Engineer: The target is a bacterial DDE Tnp4 domain-containing protein, possibly just one domain of it: MNVGTVFRWKDFPDPRDGGVKARWFIYLGDSGYLSQVLIAYPCTTTSQINHFQDGGDRRSHDHYLFKKSPKSPFEEDCILDFDEPPHTPRKSSLENNLSIEEKGELDEQTLRMIYNRVCRSRTYSKVILMDIHESFNKAGITGLKKPK

The starting antibody Fv, numbered sequentially along each chain, is: VH: EVQLQESGPSLVKPSQTLSLTCSVTGDSVEEQLWSWIRKFPGNKLEYMGYINEYDYTDYHPSLKSRISITRDTSKNQHYLQLSSVTTEDTATYYCANLNVPYWGEGTLVTVSA VL: DIVLTQSPATLSVTPGDSVSLSCRASQSVGSDLHWYQQKSHESPRLLIKYASKSMSGIPSRFSGSGSGTDFTLSINSVETEDFGMYFCQQREEKPYTFGGGTKLEIK

Predicted starting complex, target first:
Amino acid sequence: MNVGTVFRWKDFPDPRDGGVKARWFIYLGDSGYLSQVLIAYPCTTTSQINHFQDGGDRRSHDHYLFKKSPKSPFEEDCILDFDEPPHTPRKSSLENNLSIEEKGELDEQTLRMIYNRVCRSRTYSKVILMDIHESFNKAGITGLKKPK
Amino acid sequence: EVQLQESGPSLVKPSQTLSLTCSVTGDSVEEQLWSWIRKFPGNKLEYMGYINEYDYTDYHPSLKSRISITRDTSKNQHYLQLSSVTTEDTATYYCANLNVPYWGEGTLVTVSA
Amino acid sequence: DIVLTQSPATLSVTPGDSVSLSCRASQSVGSDLHWYQQKSHESPRLLIKYASKSMSGIPSRFSGSGSGTDFTLSINSVETEDFGMYFCQQREEKPYTFGGGTKLEIK
Repeated sequence: MNVGTVFRWKDFPDPRDGGVKARWFIYLGDSGYLSQVLIAYPCTTTSQINHFQDGGDRRSHDHYLFKKSPKSPFEEDCILDFDEPPHTPRKSSLENNLSIEEKGELDEQTLRMIYNRVCRSRTYSKVILMDIHESFNKAGITGLKKPK
Repeated sequence: EVQLQESGPSLVKPSQTLSLTCSVTGDSVEEQLWSWIRKFPGNKLEYMGYINEYDYTDYHPSLKSRISITRDTSKNQHYLQLSSVTTEDTATYYCANLNVPYWGEGTLVTVSA
Repeated sequence: DIVLTQSPATLSVTPGDSVSLSCRASQSVGSDLHWYQQKSHESPRLLIKYASKSMSGIPSRFSGSGSGTDFTLSINSVETEDFGMYFCQQREEKPYTFGGGTKLEIK
């Protein structure tokens, strides 16, 4: 799986409630054993957007709205939440997994924006950020500021 | 490499409970859907259900009242129980990993008086 | 439940022929359609995932196409080892379902 791959994980085991849910992710890289992925929330209804607006429980979160477009691998409007706790599934769990469908890759400009937002987030440890930095460099996305 | 092996009785009487064990060997223990699938005479395949690492289960609606899938992590096994069987439950039963699609060899279970 | 209809039920061919197997879904499954091969006395083997993505180690003569409701598995220049049953499976919506199969047999 390449850096910037957008994928859907249909039976993602949500650790918050012990159930399964379909979730969308952006692949940010790996350490060889753990993967680094950024969750994206489809927002075809106003209820998802409301979490990030006035009165919502995530109103203070750094976030980015992907509008649906023909060039986007997302099938609908999606919100990236950069203050969501990091998701680090095993790299092997992403390989050959039929519950995971790759949807396409984001362009370099978008990936540079994502990198900068992730680096500003207080939810990412320096170890995780260095793994992402190295993965982006290996993918040919260079000139990135090293995490503090 | 992962290997799956079904075990249990090959003959079950009507109205009894069919009980099968799937033993998993090799290095597997990731986010897995530990599943049961059966193949009827005439080559019809039916997904029966799965259990995941949080004990969340998904069952085929037609089986929901009679099926139970459970697991024992310490033995690296998962189990199928199908109650109140009839001759229509005669099939080859496979355990499978739906995420990394490994299938066991299958075991024929015949339901007859 | 999403019904997958495979046609033809049986396909008799001579080795070297090229063939197409059809799978039609009763409603859209997007690209969440997978192709399995099952030879006599063997467990099913996944050939193609997500309509068109070949699994590692699968001969290049196998290819898949389609999206939504109409899907095709193509075998260019059938070999004697290819005879057996072919099943499509959808995983877009629970319960996951299989097609009735196409038997590929020697003419």

Analyst: All structures and outcomes here are computed predictions, and none has been tested experimentally.

Engineer: The first trial is light-chain S31L+K53Y. What happens?

Analyst: The pair is predicted to weaken binding greatly, so the starting design remains the current lead. Light-chain Ser31 in CDR-L1 only grazes target Glu101, and light-chain Lys53 in CDR-L2 grazes target Glu102. Replacing polar and positive side chains with more hydrophobic ones may suit this acidic edge poorly, but the variant has no reliable placement on the target, so there are no new contacts to judge by.

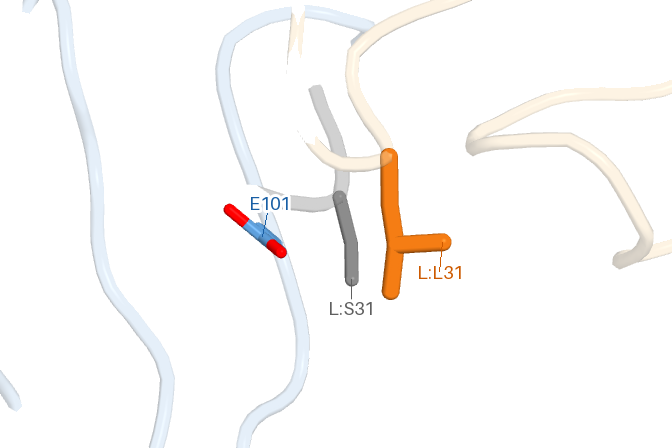
Light-chain S31L with target Glu101; close-ups show old side chains in gray, new ones in orange and target residues in blue. These views use one predicted model apiece and draw its polar contacts as dashes; only those that persist from model to model count as bonds in the text.

Engineer: How about heavy-chain E31W+light-chain K94Y?

Analyst: The calculation favors it, and both changes enter the current lead. In CDR-H1, heavy-chain Glu31 lies against target Trp9, Pro13 and Ser93, hydrogen bonding to the serine. The tryptophan rests against target Arg90 instead, and aromatic rings often pair well with arginine. In CDR-L3, light-chain Lys94 brushes target Val20, while the tyrosine finds no lasting partner. Heavy-chain Asn99 also gains a hydrogen bond to target Asp11, though light-chain Arg91 loses one to target Ser99. Neither change can be credited separately.

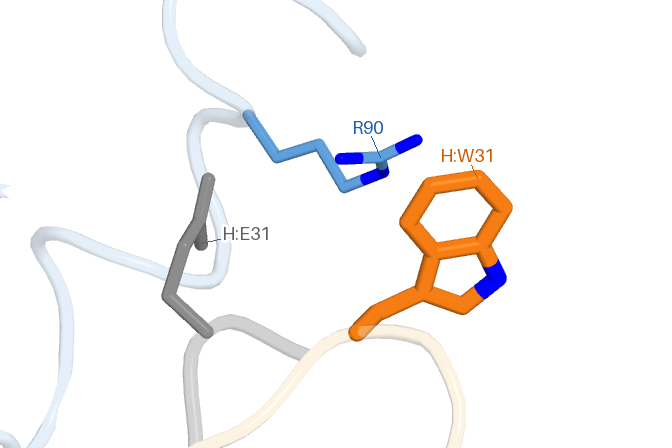
Heavy-chain E31W with target Arg90, the old binder overlaid on the new pose.

Engineer: What does heavy-chain E53L+Y54K do in CDR-H2?

Analyst: It is predicted to weaken binding and is not kept. Heavy-chain Glu53 touches target Pro13, and heavy-chain Tyr54 covers both Pro13 and Pro15. The leucine makes no consistent contact, and the lysine lies by target Gly18. Heavy-chain Gln32 picks up contact with target Asp11 and Pro13, but heavy-chain Trp31 leaves target Arg90. Prolines fit well against aromatic faces, so losing the ring plausibly contributes.

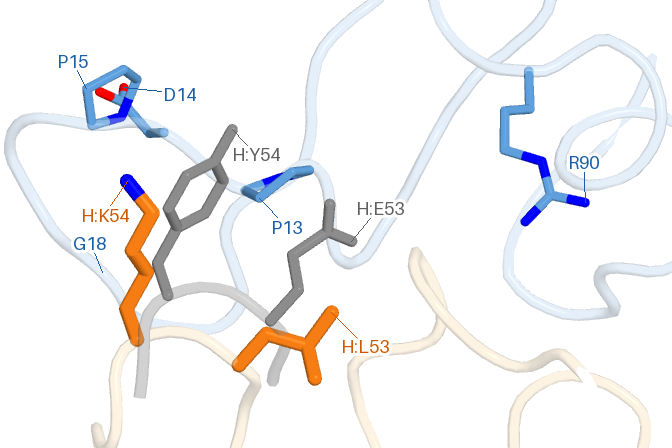
Heavy-chain E53L+Y54K with target Pro13, Asp14, Pro15, Gly18 and Arg90.

Engineer: And heavy-chain W31R+light-chain R91Y?

Analyst: This is strongly disfavored by the calculation, leaving the current lead in place. Heavy-chain position 31 trades target Arg90 for Trp9, Phe12 and Pro13. In CDR-L3, light-chain Arg91 lies against target Leu98; the tyrosine keeps that contact, reaches target Ser99 and hydrogen bonds to target Asp11. These additions don't explain the outcome. Possible costs are the missing tryptophan–arginine pairing and heavy-chain Glu53 losing touch with target Pro13.

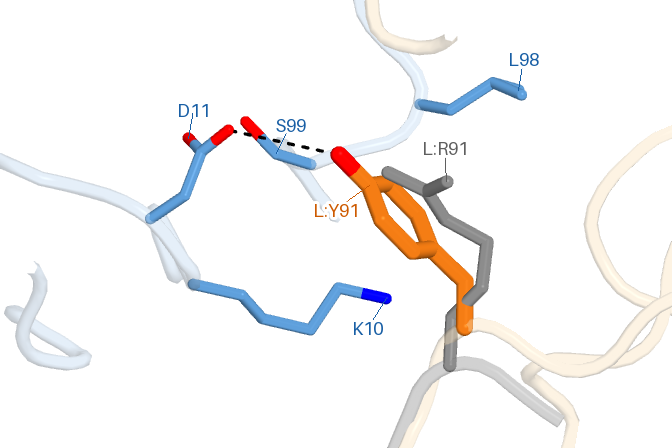
Light-chain R91Y with target Lys10, Asp11, Leu98 and Ser99.

Engineer: What about light-chain R91G by itself?

Analyst: Predicted binding is much weaker, so it is set aside. The arginine's contact with target Leu98 disappears, and the glycine offers only a backbone hydrogen bond to target Lys10. Heavy-chain Asn99 also loses its hydrogen bond to target Asn97. In this setting, removing the long, positive side chain probably leaves a gap that nothing fills.

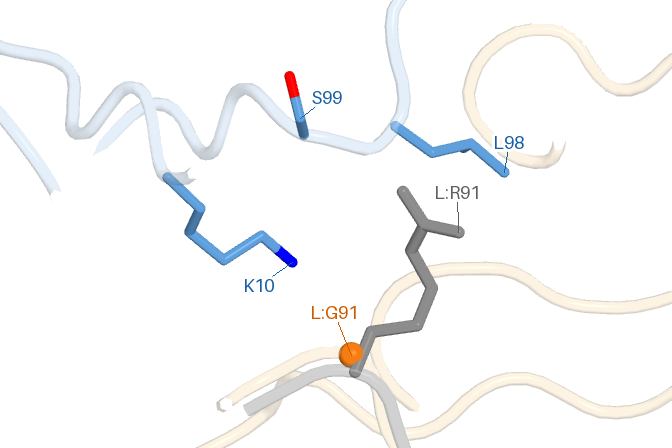
Light-chain R91G with target Lys10, Leu98 and Ser99.

Engineer: How does heavy-chain L33E+Y54H fare?

Analyst: The calculation strongly disfavors it, and the current lead stands. Heavy-chain Leu33 in CDR-H1 sits against target Asp11, so glutamate there brings two negative charges together. Heavy-chain Asn99 loses its hydrogen bonds to target Asp11 and Asn97, although others form to target Ser99 and Glu101. The histidine preserves the tyrosine's contacts with target Pro13 and Pro15, making repulsion the likelier cause, though it isn't isolated.

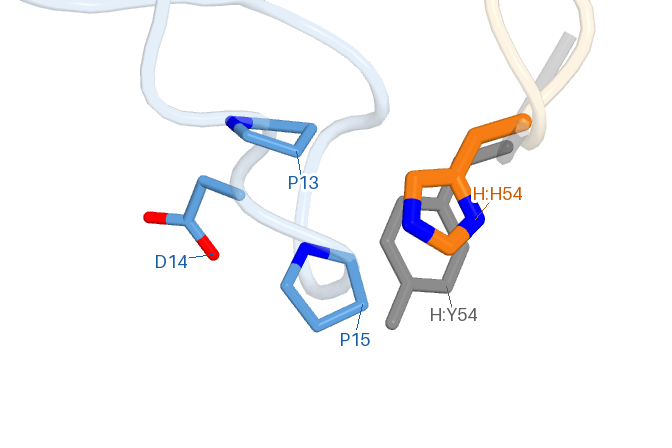
Heavy-chain Y54H with target Pro13, Asp14 and Pro15.

Engineer: What comes of heavy-chain L33A+light-chain K49M?

Analyst: A large weakening of binding is predicted, and neither change is retained. Heavy-chain Leu33 meets target Asp11, while light-chain Lys49, a framework residue, meets target Leu98. Alanine shortens the first side chain, and methionine removes the second one's charge. The resulting complex is too uncertain to show what either new residue touches, or which matters more.

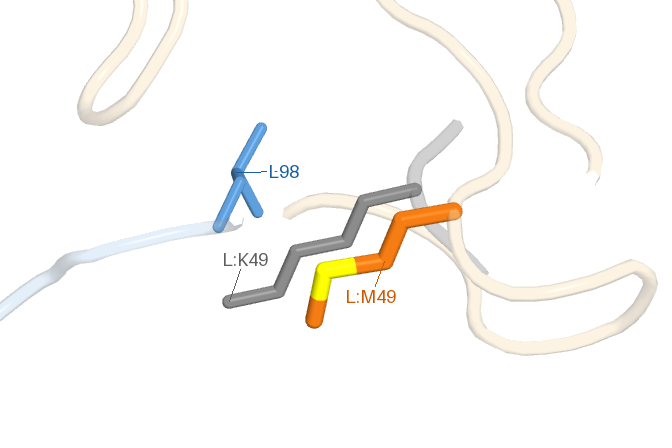
Light-chain K49M with target Leu98.

Engineer: What is the effect of heavy-chain N52H?

Analyst: It is predicted to strengthen binding and joins the current lead. The asparagine, in CDR-H2, hydrogen bonds to the backbone of target Gly18. Histidine bonds to the backbone of target Asp11 instead and nestles against target Pro13 and Val20. Nearby, heavy-chain Tyr56 gains contact with target Pro13 and Asp14, including a hydrogen bond to the Asp14 backbone. A ring that supplies both a polar group and a flat surface seems to seat this loop better.

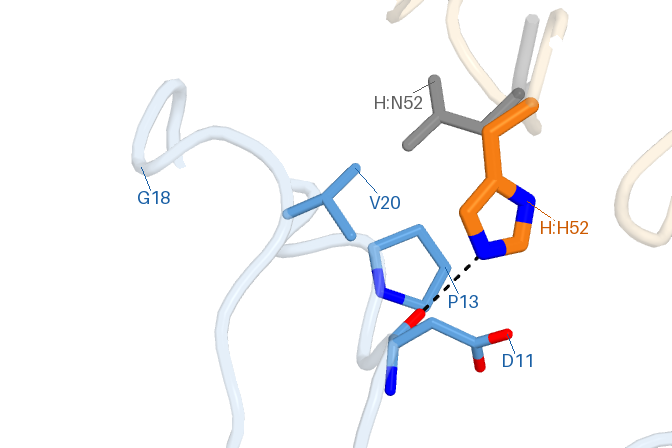
Heavy-chain N52H with target Asp11, Pro13, Gly18 and Val20.

Engineer: How does heavy-chain W31D+Y54F+N99D compare?

Analyst: It is heavily disfavored by the calculation and is dropped. Heavy-chain Asp31 turns the tryptophan's contact with target Arg90 into a salt bridge, and heavy-chain Phe54 still covers target Pro13 and Pro15. In CDR-H3, however, heavy-chain Asn99 hydrogen bonds to target Asp11, whereas aspartate sets a negative charge beside it. That repulsion may outweigh the gains, which include a salt bridge from light-chain Arg91 to target Asp11, but the three changes can't be separated.

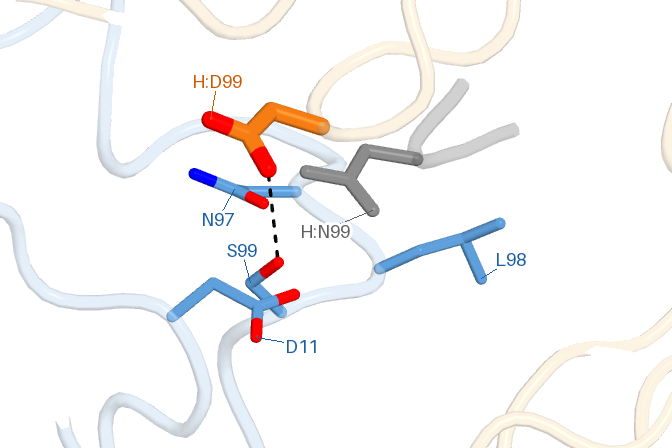
Heavy-chain N99D with target Asp11, Asn97, Leu98 and Ser99.

Engineer: And heavy-chain W31Q+H52N+E53Y?

Analyst: Binding is predicted to weaken sharply, so the current lead holds. The antibody shifts on the target. Heavy-chain Gln31 hydrogen bonds to target Ser93 in place of the tryptophan's Arg90 contact, and heavy-chain Tyr53 touches target Pro13 as the glutamate does. Heavy-chain Asn52 returns to the target Gly18 backbone, giving up Asp11, Pro13 and Val20, while heavy-chain Tyr56 loses target Pro13 and Asp14. Undoing the histidine's arrangement likely accounts for part of the decline.

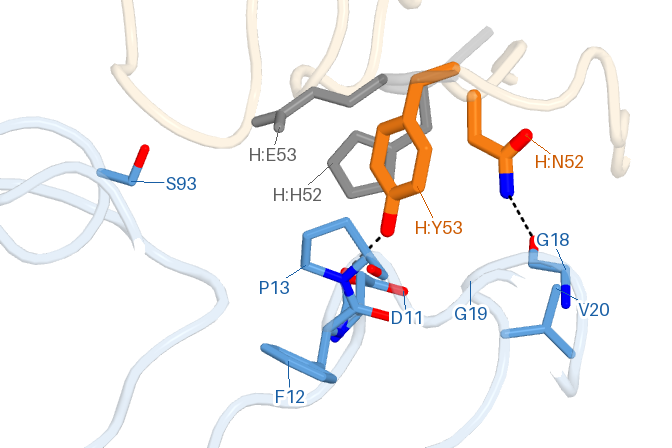
Heavy-chain H52N+E53Y with target Asp11, Phe12, Pro13, Gly18, Gly19, Val20 and Ser93.

Engineer: What happens with heavy-chain V100K+light-chain R91G+light-chain Y96R?

Analyst: The combination is favored by the calculation, and all three changes pass into the current lead. In CDR-H3, heavy-chain Val100 only skims target Asn96, but lysine hydrogen bonds to its backbone. In CDR-L3, light-chain Tyr96 hardly reaches target Asp11, whereas arginine forms a salt bridge with it. Light-chain Tyr94 now also touches and hydrogen bonds to that aspartate. Meanwhile, light-chain Leu46 loses target Leu98, and heavy-chain Tyr56 loses a hydrogen bond to the target Gly19 backbone.

Engineer: How does that square with light-chain R91G on its own?

Analyst: The surroundings differ. By this point light-chain Arg91 makes only glancing contact with target Lys10, Leu98 and Ser99, so there may be less to lose. The glycine just brushes Lys10, and it may make room for light-chain Arg96, which restores the loop's positive charge. That is an inference, since no variant separates these contributions.

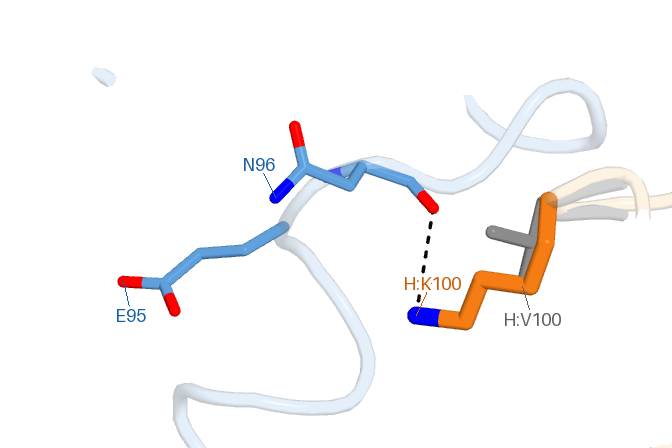
Heavy-chain V100K with target Glu95 and Asn96.

Engineer: What about heavy-chain H52Y?

Analyst: Predicted binding is essentially unchanged, and the current lead keeps histidine. Tyrosine preserves the hydrogen bond to the target Asp11 backbone and the contacts with target Pro13 and Val20. It adds further contact and hydrogen bonding with Asp11, to no evident benefit. Either polar ring appears to suit this spot.

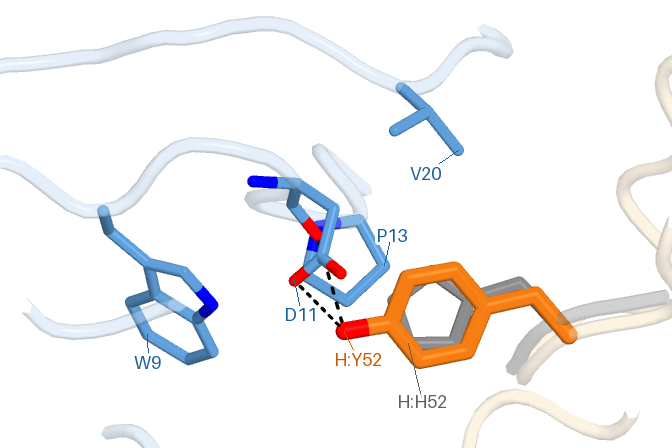
Heavy-chain H52Y with target Trp9, Asp11, Pro13 and Val20.

Engineer: How about heavy-chain W31A+heavy-chain N99Y+light-chain Y94N?

Analyst: The calculation disfavors this by a wide margin, so none is adopted. Heavy-chain Ala31 loses the tryptophan's hold on target Arg90, although heavy-chain Glu53 forms a salt bridge there. Heavy-chain Tyr99 lies against target Ser93 and Asn97, without the asparagine's hydrogen bonds to target Asp11 and the Leu98 backbone. Light-chain Asn94 scarcely reaches Asp11, which the tyrosine hydrogen bonds to, and heavy-chain Lys100 loses its bond to the target Asn96 backbone. The thinner network around Asp11 is one plausible cause among several.

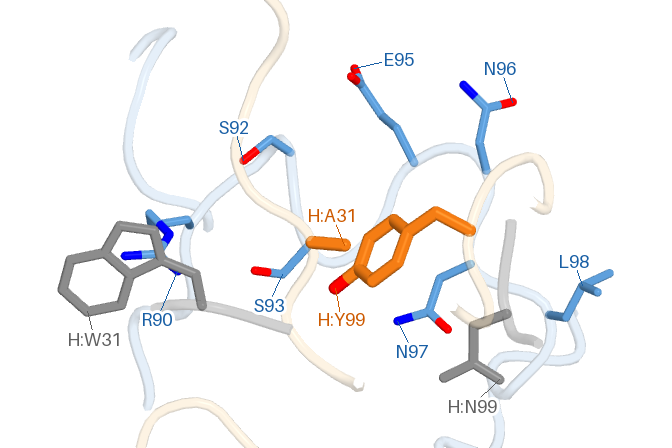
Heavy-chain W31A+N99Y with target Arg90, Ser92, Ser93, Glu95, Asn96, Asn97 and Leu98.

Engineer: What does heavy-chain Y56N do?

Analyst: The change is predicted to weaken binding and is not carried forward. This CDR-H2 tyrosine spans target Pro13, Asp14, Gly19 and Val20 and hydrogen bonds to the Asp14 backbone. Asparagine touches only target Gly18 and Gly19, so it is probably too small to bridge the same surface.

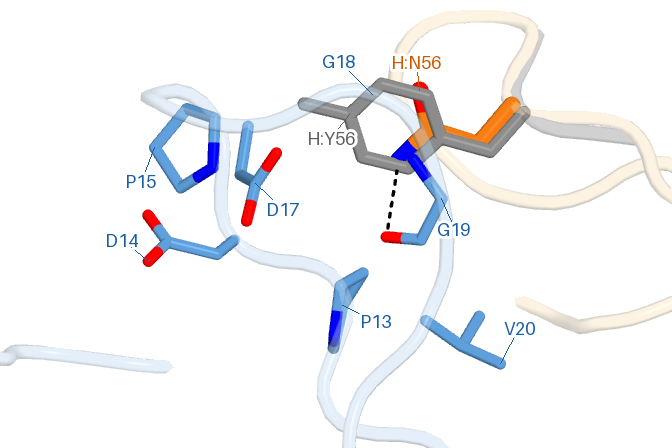
Heavy-chain Y56N with target Pro13, Asp14, Pro15, Asp17, Gly18, Gly19 and Val20.

Engineer: And heavy-chain Y50D?

Analyst: Predicted binding weakens greatly, and the current lead stays. This CDR-H2 tyrosine leans on target Val20, while aspartate has no stable partner. Its neighbors are disturbed too: heavy-chain Leu33 loses target Asp11, and heavy-chain His52, though touching Asp11, loses its bond to that backbone and its contact with target Pro13. The ring may support those neighbors, and a short acid is a poor match for valine.

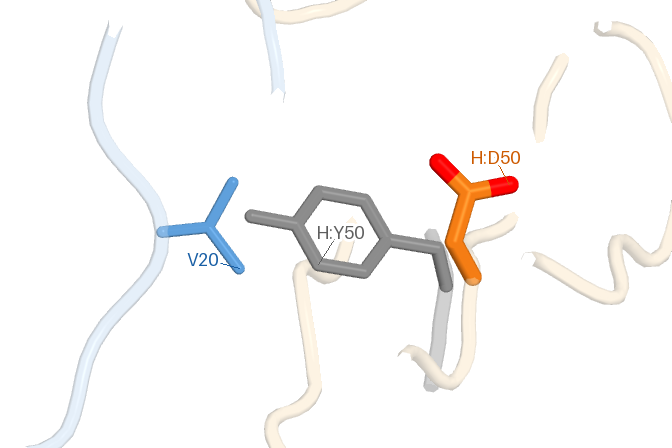
Heavy-chain Y50D with target Val20.

Engineer: Which design is best overall?

Analyst: The current lead, carrying heavy-chain E31W+N52H+V100K and light-chain R91G+K94Y+Y96R. It is predicted to bind much more strongly than the start, with a confidently modelled interface. Its sequence is: VH: EVQLQESGPSLVKPSQTLSLTCSVTGDSVEWQLWSWIRKFPGNKLEYMGYIHEYDYTDYHPSLKSRISITRDTSKNQHYLQLSSVTTEDTATYYCANLNKPYWGEGTLVTVSA VL: DIVLTQSPATLSVTPGDSVSLSCRASQSVGSDLHWYQQKSHESPRLLIKYASKSMSGIPSRFSGSGSGTDFTLSINSVETEDFGMYFCQQGEEYPRTFGGGTKLEIK

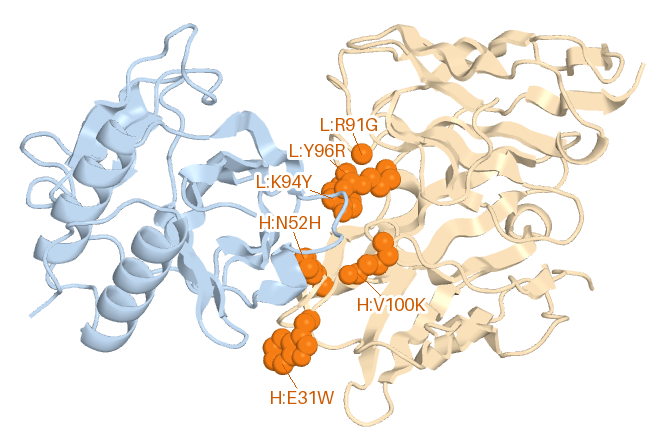
The final complex, with the target in pale blue, the binder in pale orange and side chains that differ from the start as orange spheres.

Engineer: So what does this target want from a binder?

Analyst: The predictions favor surrounding target Asp11 with a positive charge and hydrogen bond donors, here light-chain Arg96, light-chain Tyr94 and heavy-chain Asn99, with heavy-chain Leu33 alongside. They also favor aromatic side chains over the target stretch from Pro13 to Val20: heavy-chain Tyr50, Tyr54 and Tyr56, plus histidine or tyrosine at heavy-chain position 52. The support is most direct at positions 50, 52 and 56, which are each changed alone.

The favored design also sets heavy-chain Trp31 against target Arg90 and heavy-chain Lys100 at the target Asn96 backbone. Light-chain Lys49 and Tyr50 cover target Leu98, while light-chain Asp32 and Glu92 pair with target Lys10 and Arg8 respectively, though those salt bridges are never varied.

The calculation disfavors designs that put acids beside target Asp11, replace the CDR-H2 rings with small polar residues, or remove light-chain Arg91 without compensating changes nearby.